Student: The target is an S26 family signal peptidase from Mucilaginibacter: MNKDIWLGLLHVKTINGNNDLGHAIGAVVNVAYRALDREDFLIVAKESFESFDFDVLGFEEIERGDLSVINADNAEKRNLLKRIAEGDEFAWGTFHTYSTE

The starting design is a 69-residue minibinder: SKQEVLDFLEELRNQDFGSLAEAQEQIDEAADMIDELAEEIDDEEVKSLYRELNAVWNEILERFKEARQ

The predicted pose of the binder on its target:
């Protein structure tokens, strides 16, 4: 079975005192991964972010990526799909960060 | 132009970023430059630019992973 490209909006927070988000403590970020299905995508994306000392708090807007459909709608998602198509296993968009207080 | 994108990517390859969030902003800028250029260059050149962007990004990610050691 070939893997499809899956997209999602992840809610992440830093752990272990890492400063990957600068002064911010959390973010939402669009991501893309090759995965067998939706559930596989949740697992691979979560494991991937945890390897960078993020905790994954949630997933939204999960969809199968299709360049013929997404190409006109969202430049960030289109770019993520093109990066995967050209050989990456995954891609991240811009972190939309927030700070508590 | 294609060369401007390649020069930018090389600058990113050698830059120290203060955070992954900062790095991702610059990678997205490079991706936007390629997307805009895609109307002016052939498909194989566009694909080549995305492959270079991928290489640069993976190097940056590895540096962040190693820095945690």
């Amino acid at each position: 079975m070939n893997k499809d490209i899956w997209l999602g909006l992840l809610h992440v927070k830093t752990i272990n005192g890492n400063n990957d988000l600068g002064h911010a403590i959390g973010a939402v970020v669009n991501v893309a991964y090759r995965a067998l299905d939706r559930e596989d995508f949740l697992i691979v994306a979560k494991e991937s972010f945890e390897s960078f000392d993020f905790d994954v708090l949630g997933f939204e807007e999960i969809e199968r990526g299709d360049l013929s459909v997404i190409n006109a709608d969202n430049a960030e998602k289109r770019n993520l799909l093109k990066r995967i198509a050209e050989g990456d296993e995954f891609a991240w968009g811009t972190f939309h960060t927030y700070s508590t207080e | 132009s294609k060369q401007e994108v390649l020069d930018f990517l090389e600058e990113l390859r050698n830059q120290d970023f203060g955070s992954l969030a900062e790095a991702q902003e610059q990678i997205d800028e490079a991706a936007d430059m390629i997307d805009e250029l895609a109307e002016e260059i052939d498909d194989e050149e566009v694909k080549s630019l995305y492959r270079e962007l991928n290489a640069v990004w993976n190097e940056i990610l590895e540096r962040f992973k190693e820095a945690r050691q």

How does it sit?

Tutor: Its second and third helices face the target. Binder L20, W57 and L61 meet an aromatic patch formed by target F52, F54, F90 and W92, with polar contacts around it. All structures and effects on binding here are computed, not measured.

Student: Binder I27 grazes target R83, and L53 rests against it. Can I order I27E+L53E without losing binding?

Tutor: No, predicted binding drops sharply. No reliable pose emerges. Glutamates might seem suited to arginine, but they probably disrupt the binder's hydrophobic packing.

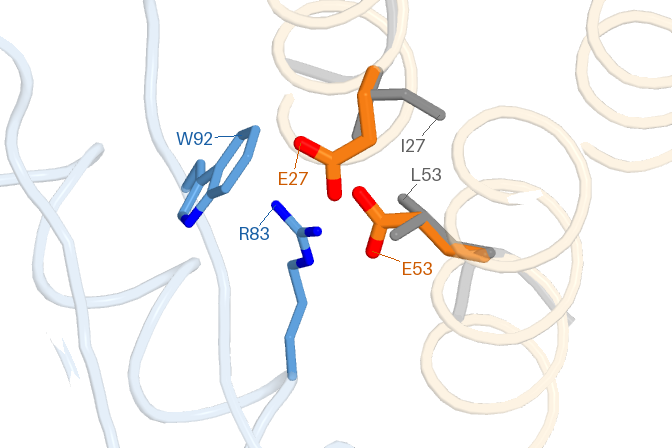
I27E+L53E on the earlier pose near target R83 and W92, with old side chains gray, new ones orange and target residues blue. Throughout, dashed lines are the polar contacts of just the one model drawn; the discussion ignores those that don't recur across predictions.

Student: Binder R51 salt-bridges target E86, while N54 hydrogen-bonds to target R83's backbone. Does R51E+N54L make it stickier?

Tutor: No, far less sticky in the prediction. The pose shifts, leaving E51 brushing target K82 and L54 against target E76 and N79. Charge repulsion and the lost hydrogen bond could both contribute.

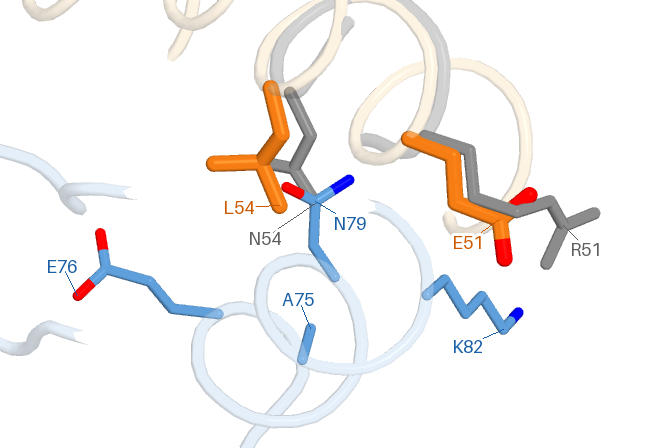
R51E+N54L in the new pose, with target E76, N79 and K82.

Student: Binder L20 touches target D20, F54 and W92; E25 only skims target T94. Does L20I+E25L undermine what the incumbent does well?

Tutor: Yes, it is predicted to. L25 still only skims, while I20 trades target F54 for F95. Isoleucine's earlier branch may fit this patch less well.

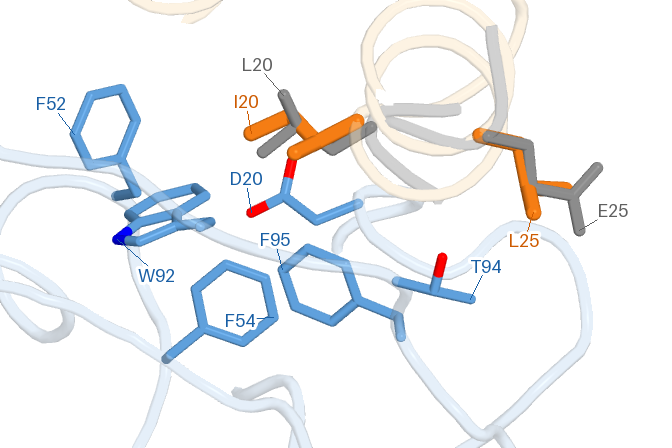
L20I+E25L with target F54, W92, T94 and F95.

Student: Binder A21 touches target L21 and F95, and D35 salt-bridges target R78 and K82. Is A21F+D35G a downgrade?

Tutor: Yes, a predicted downgrade. F21 additionally reaches target T97, but G35 loses both bridges. Glycine may also loosen the helix.

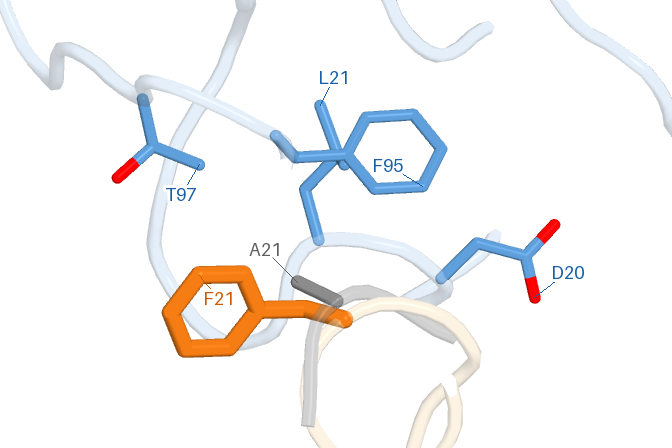
A21F with target L21, F95 and T97.

Student: Binder L61 contacts target F52, F90 and W92, and R68 salt-bridges target D20 and D53. With L61T+R68H, is the complex more or less stable?

Tutor: Much less stable, as modelled, with no dependable pose. Threonine offers less hydrophobic surface, and histidine lacks arginine's reach and steady charge; either could matter.

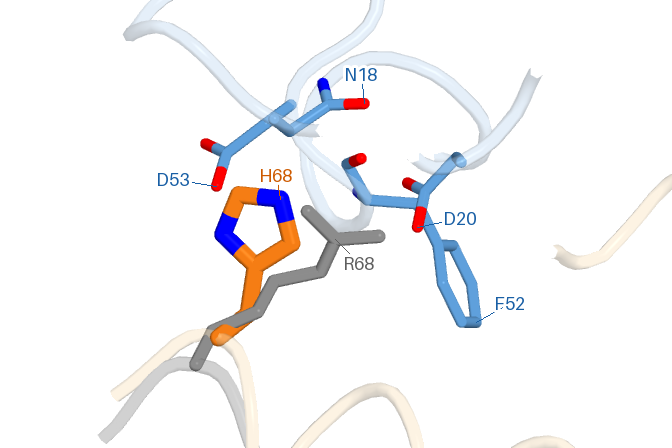
R68H on the earlier pose, near target D20, F52 and D53.

Student: Binder S19, in a loop, touches target D20 and L21; W57 lies against target D88, F90, A91 and W92. Does S19L+W57R weaken the interaction?

Tutor: Yes, greatly, by prediction. The binder's placement becomes uncertain. Putting a charge into a largely hydrophobic site is a plausible cause, though S19L is not cleared.

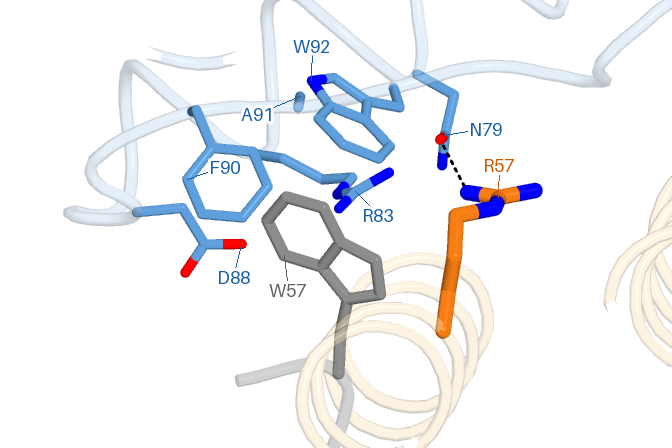
W57R with target D88, F90, A91 and W92.

Student: Can I safely order L20I+R51A, changing the leucine on the aromatic patch and the arginine paired with target E86?

Tutor: No, binding is expected to drop. I20 again swaps target F54 for F95, and A51 makes no lasting contact. Both L20I mutants decline, which casts suspicion on isoleucine without isolating it.

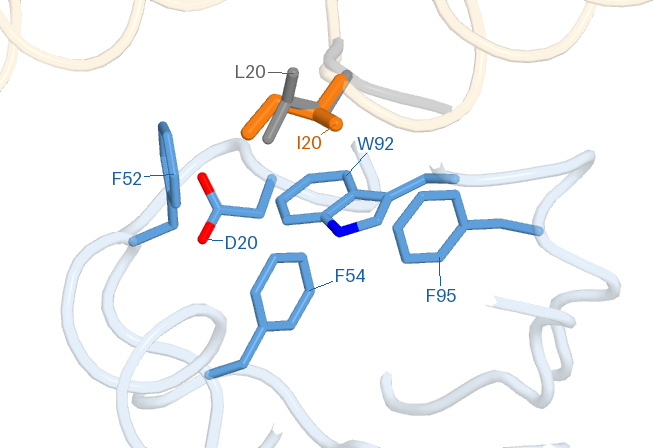
L20I with target F54, W92 and F95.

Student: Binder S19 and L20 both touch target D20. Is S19I+L20F stickier?

Tutor: No, it is computed to be much less sticky. I19 meets target L21 and G22, F20 loses target F54, and binder W57 and L61 both lose target W92. The added bulk may pry the helices off the patch.

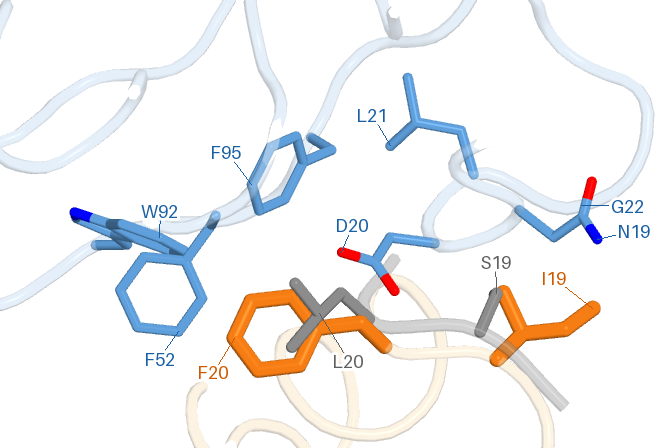
S19I+L20F with target D20, L21, G22 and W92.

Student: Does D35K+N54T undermine the incumbent? Binder D35 pairs with target R78 and K82, and N54 touches target R83 and D88.

Tutor: Yes, severely in the prediction, which settles on no pose. Lysine would face positive charges, and threonine may be too short for asparagine's hydrogen bond.

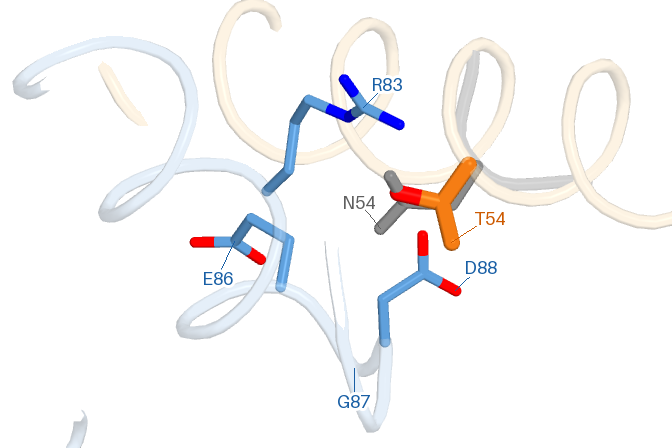
N54T on the earlier pose, near target R83 and D88.

Student: Binder Q24 hydrogen-bonds to the backbone of target W92 and G93, and W57 spans target D88 and F90 through W92. Is Q24A+W57F a downgrade?

Tutor: No, a predicted upgrade, and it becomes the incumbent. A24 touches only target F95, F57 keeps target F90 and W92, and binder G18 gains a backbone hydrogen bond to target N19. The smaller ring may seat better, but the contacts alone don't explain the gain.

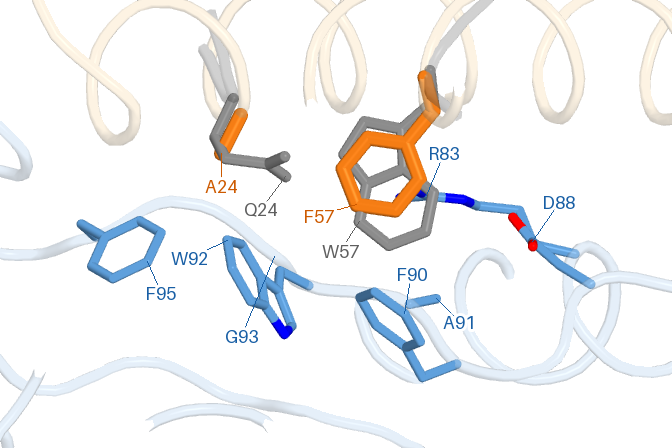
Q24A+W57F with target F90, W92, G93 and F95.

Student: Binder A21 sits against target L21 and F95, and N54 still bonds to target R83's backbone. How stable is the complex with A21S+N54Q?

Tutor: Far less stable, as computed, with no trustworthy pose. Serine adds polarity to a hydrophobic contact, and glutamine's extra length may misplace the amide.

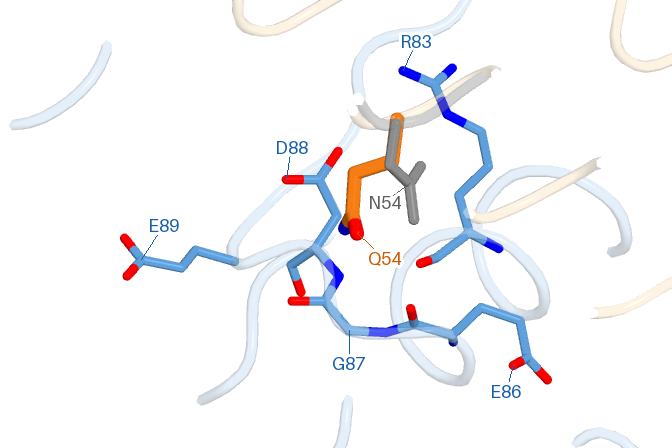
N54Q on the earlier pose, near target R83 and D88.

Student: Binder D28 hydrogen-bonds to target T94 but sits near the like charge of target E76; F57 touches target F90 and W92. Does D28Q+F57I weaken the interaction?

Tutor: Yes, the predicted loss is large. Q28 makes only glancing contacts, I57 touches target R83 instead of the aromatics, and binder L61 loses target W92. Position 57 seems to need a ring, and any relief of repulsion doesn't compensate.

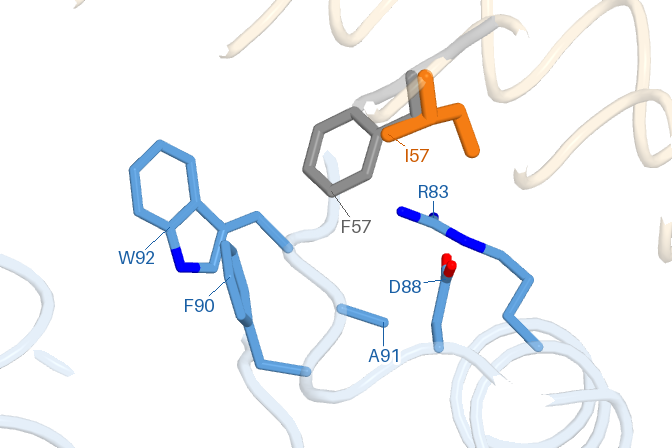
F57I with target R83, F90 and W92.

Student: Binder G18 bonds to target N19, and R68 bridges target D20 and D53. Can I order G18A+R68W without worry?

Tutor: No, binding likely falls steeply. No convincing pose remains. Tryptophan cannot form those salt bridges, and alanine may restrict the loop.

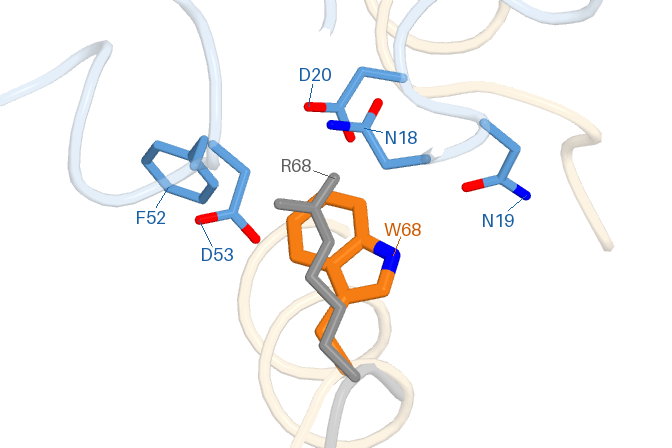
R68W on the earlier pose, near target D20, F52 and D53.

Student: Binder L20 now touches target D20, F52, F54 and W92, and L53 leans on target R83. Does L20F+L53M make it stickier?

Tutor: No, far less sticky as modelled. M53 keeps its partner, but F20 gives up target F52 and F54 for F95. Like isoleucine, phenylalanine seems the wrong shape here.

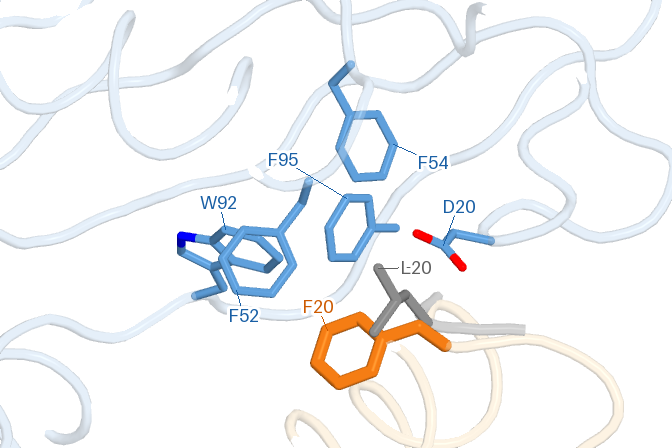
L20F with target F52, F54, W92 and F95.

Student: Binder A24 touches target F95; Y50 hydrogen-bonds to target N79 and contacts target K82, R83 and E86. Does A24Q+Y50W undermine the incumbent?

Tutor: No, it is predicted to build on it, and takes over. Q24 regains its backbone hydrogen bonds, W50 lies against target N79, K82 and R83, and binder N54 gains a hydrogen bond to target R83. The broad indole may suit those long, positive side chains, though either edit could drive the gain.

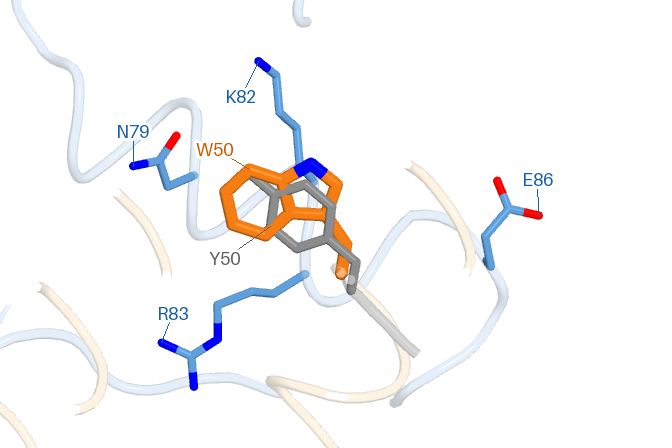
Y50W with target N79, K82, R83 and E86.

Student: Binder Q24 bonds to the backbone of target W92 and G93, and N54 to target R83, D88 and F90's backbone. Is Q24E+N54F a downgrade?

Tutor: Yes, a large predicted one, without a credible pose. Neither glutamate nor phenylalanine can donate hydrogen bonds as those amides do.

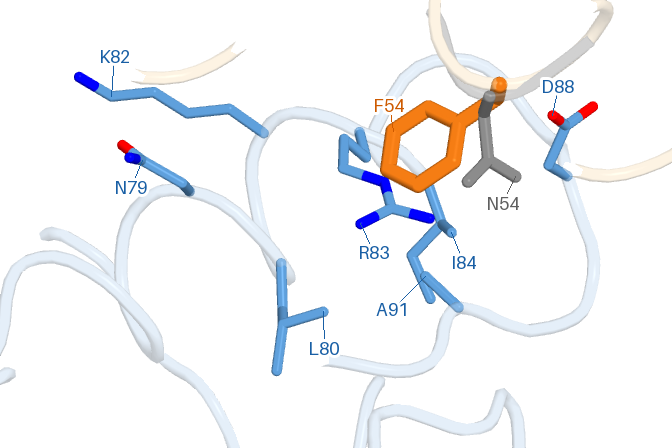
Q24E+N54F is represented by N54F on the earlier pose, near target R83 and D88.

Student: Which design comes out best?

Tutor: The incumbent after A24Q+Y50W: SKQEVLDFLEELRNQDFGSLAEAQEQIDEAADMIDELAEEIDDEEVKSLWRELNAVFNEILERFKEARQ

With Q24 restored, it differs from the start only by Y50W+W57F. Its predicted binding is far better, and its modelled interface is confident.

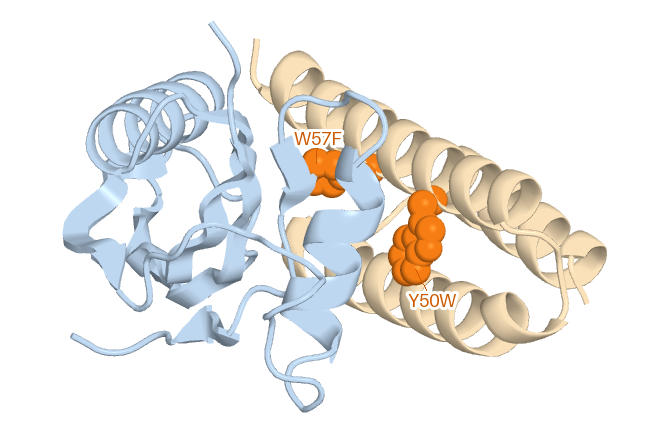
The final complex, target pale blue and binder pale orange, with the changed side chains as orange spheres.

Student: So what does this target want?

Tutor: The predictions favor binder L20, F57 and L61 on the aromatic patch around target W92, and W50 against target K82 and R83. Around them, they favor hydrogen-bonding amides in binder N54 and Q24, though alanine is tolerated at 24. They also favor complementary charges: binder D35 by target K82, and R68 by target D20 and D53.

They disfavor isoleucine or phenylalanine at binder position 20, losing the ring at 57, replacing N54 or R68, reversing salt-bridge charges, and adding charge to hydrophobic positions. Because every mutant carries two edits, these preferences for single positions remain inferences.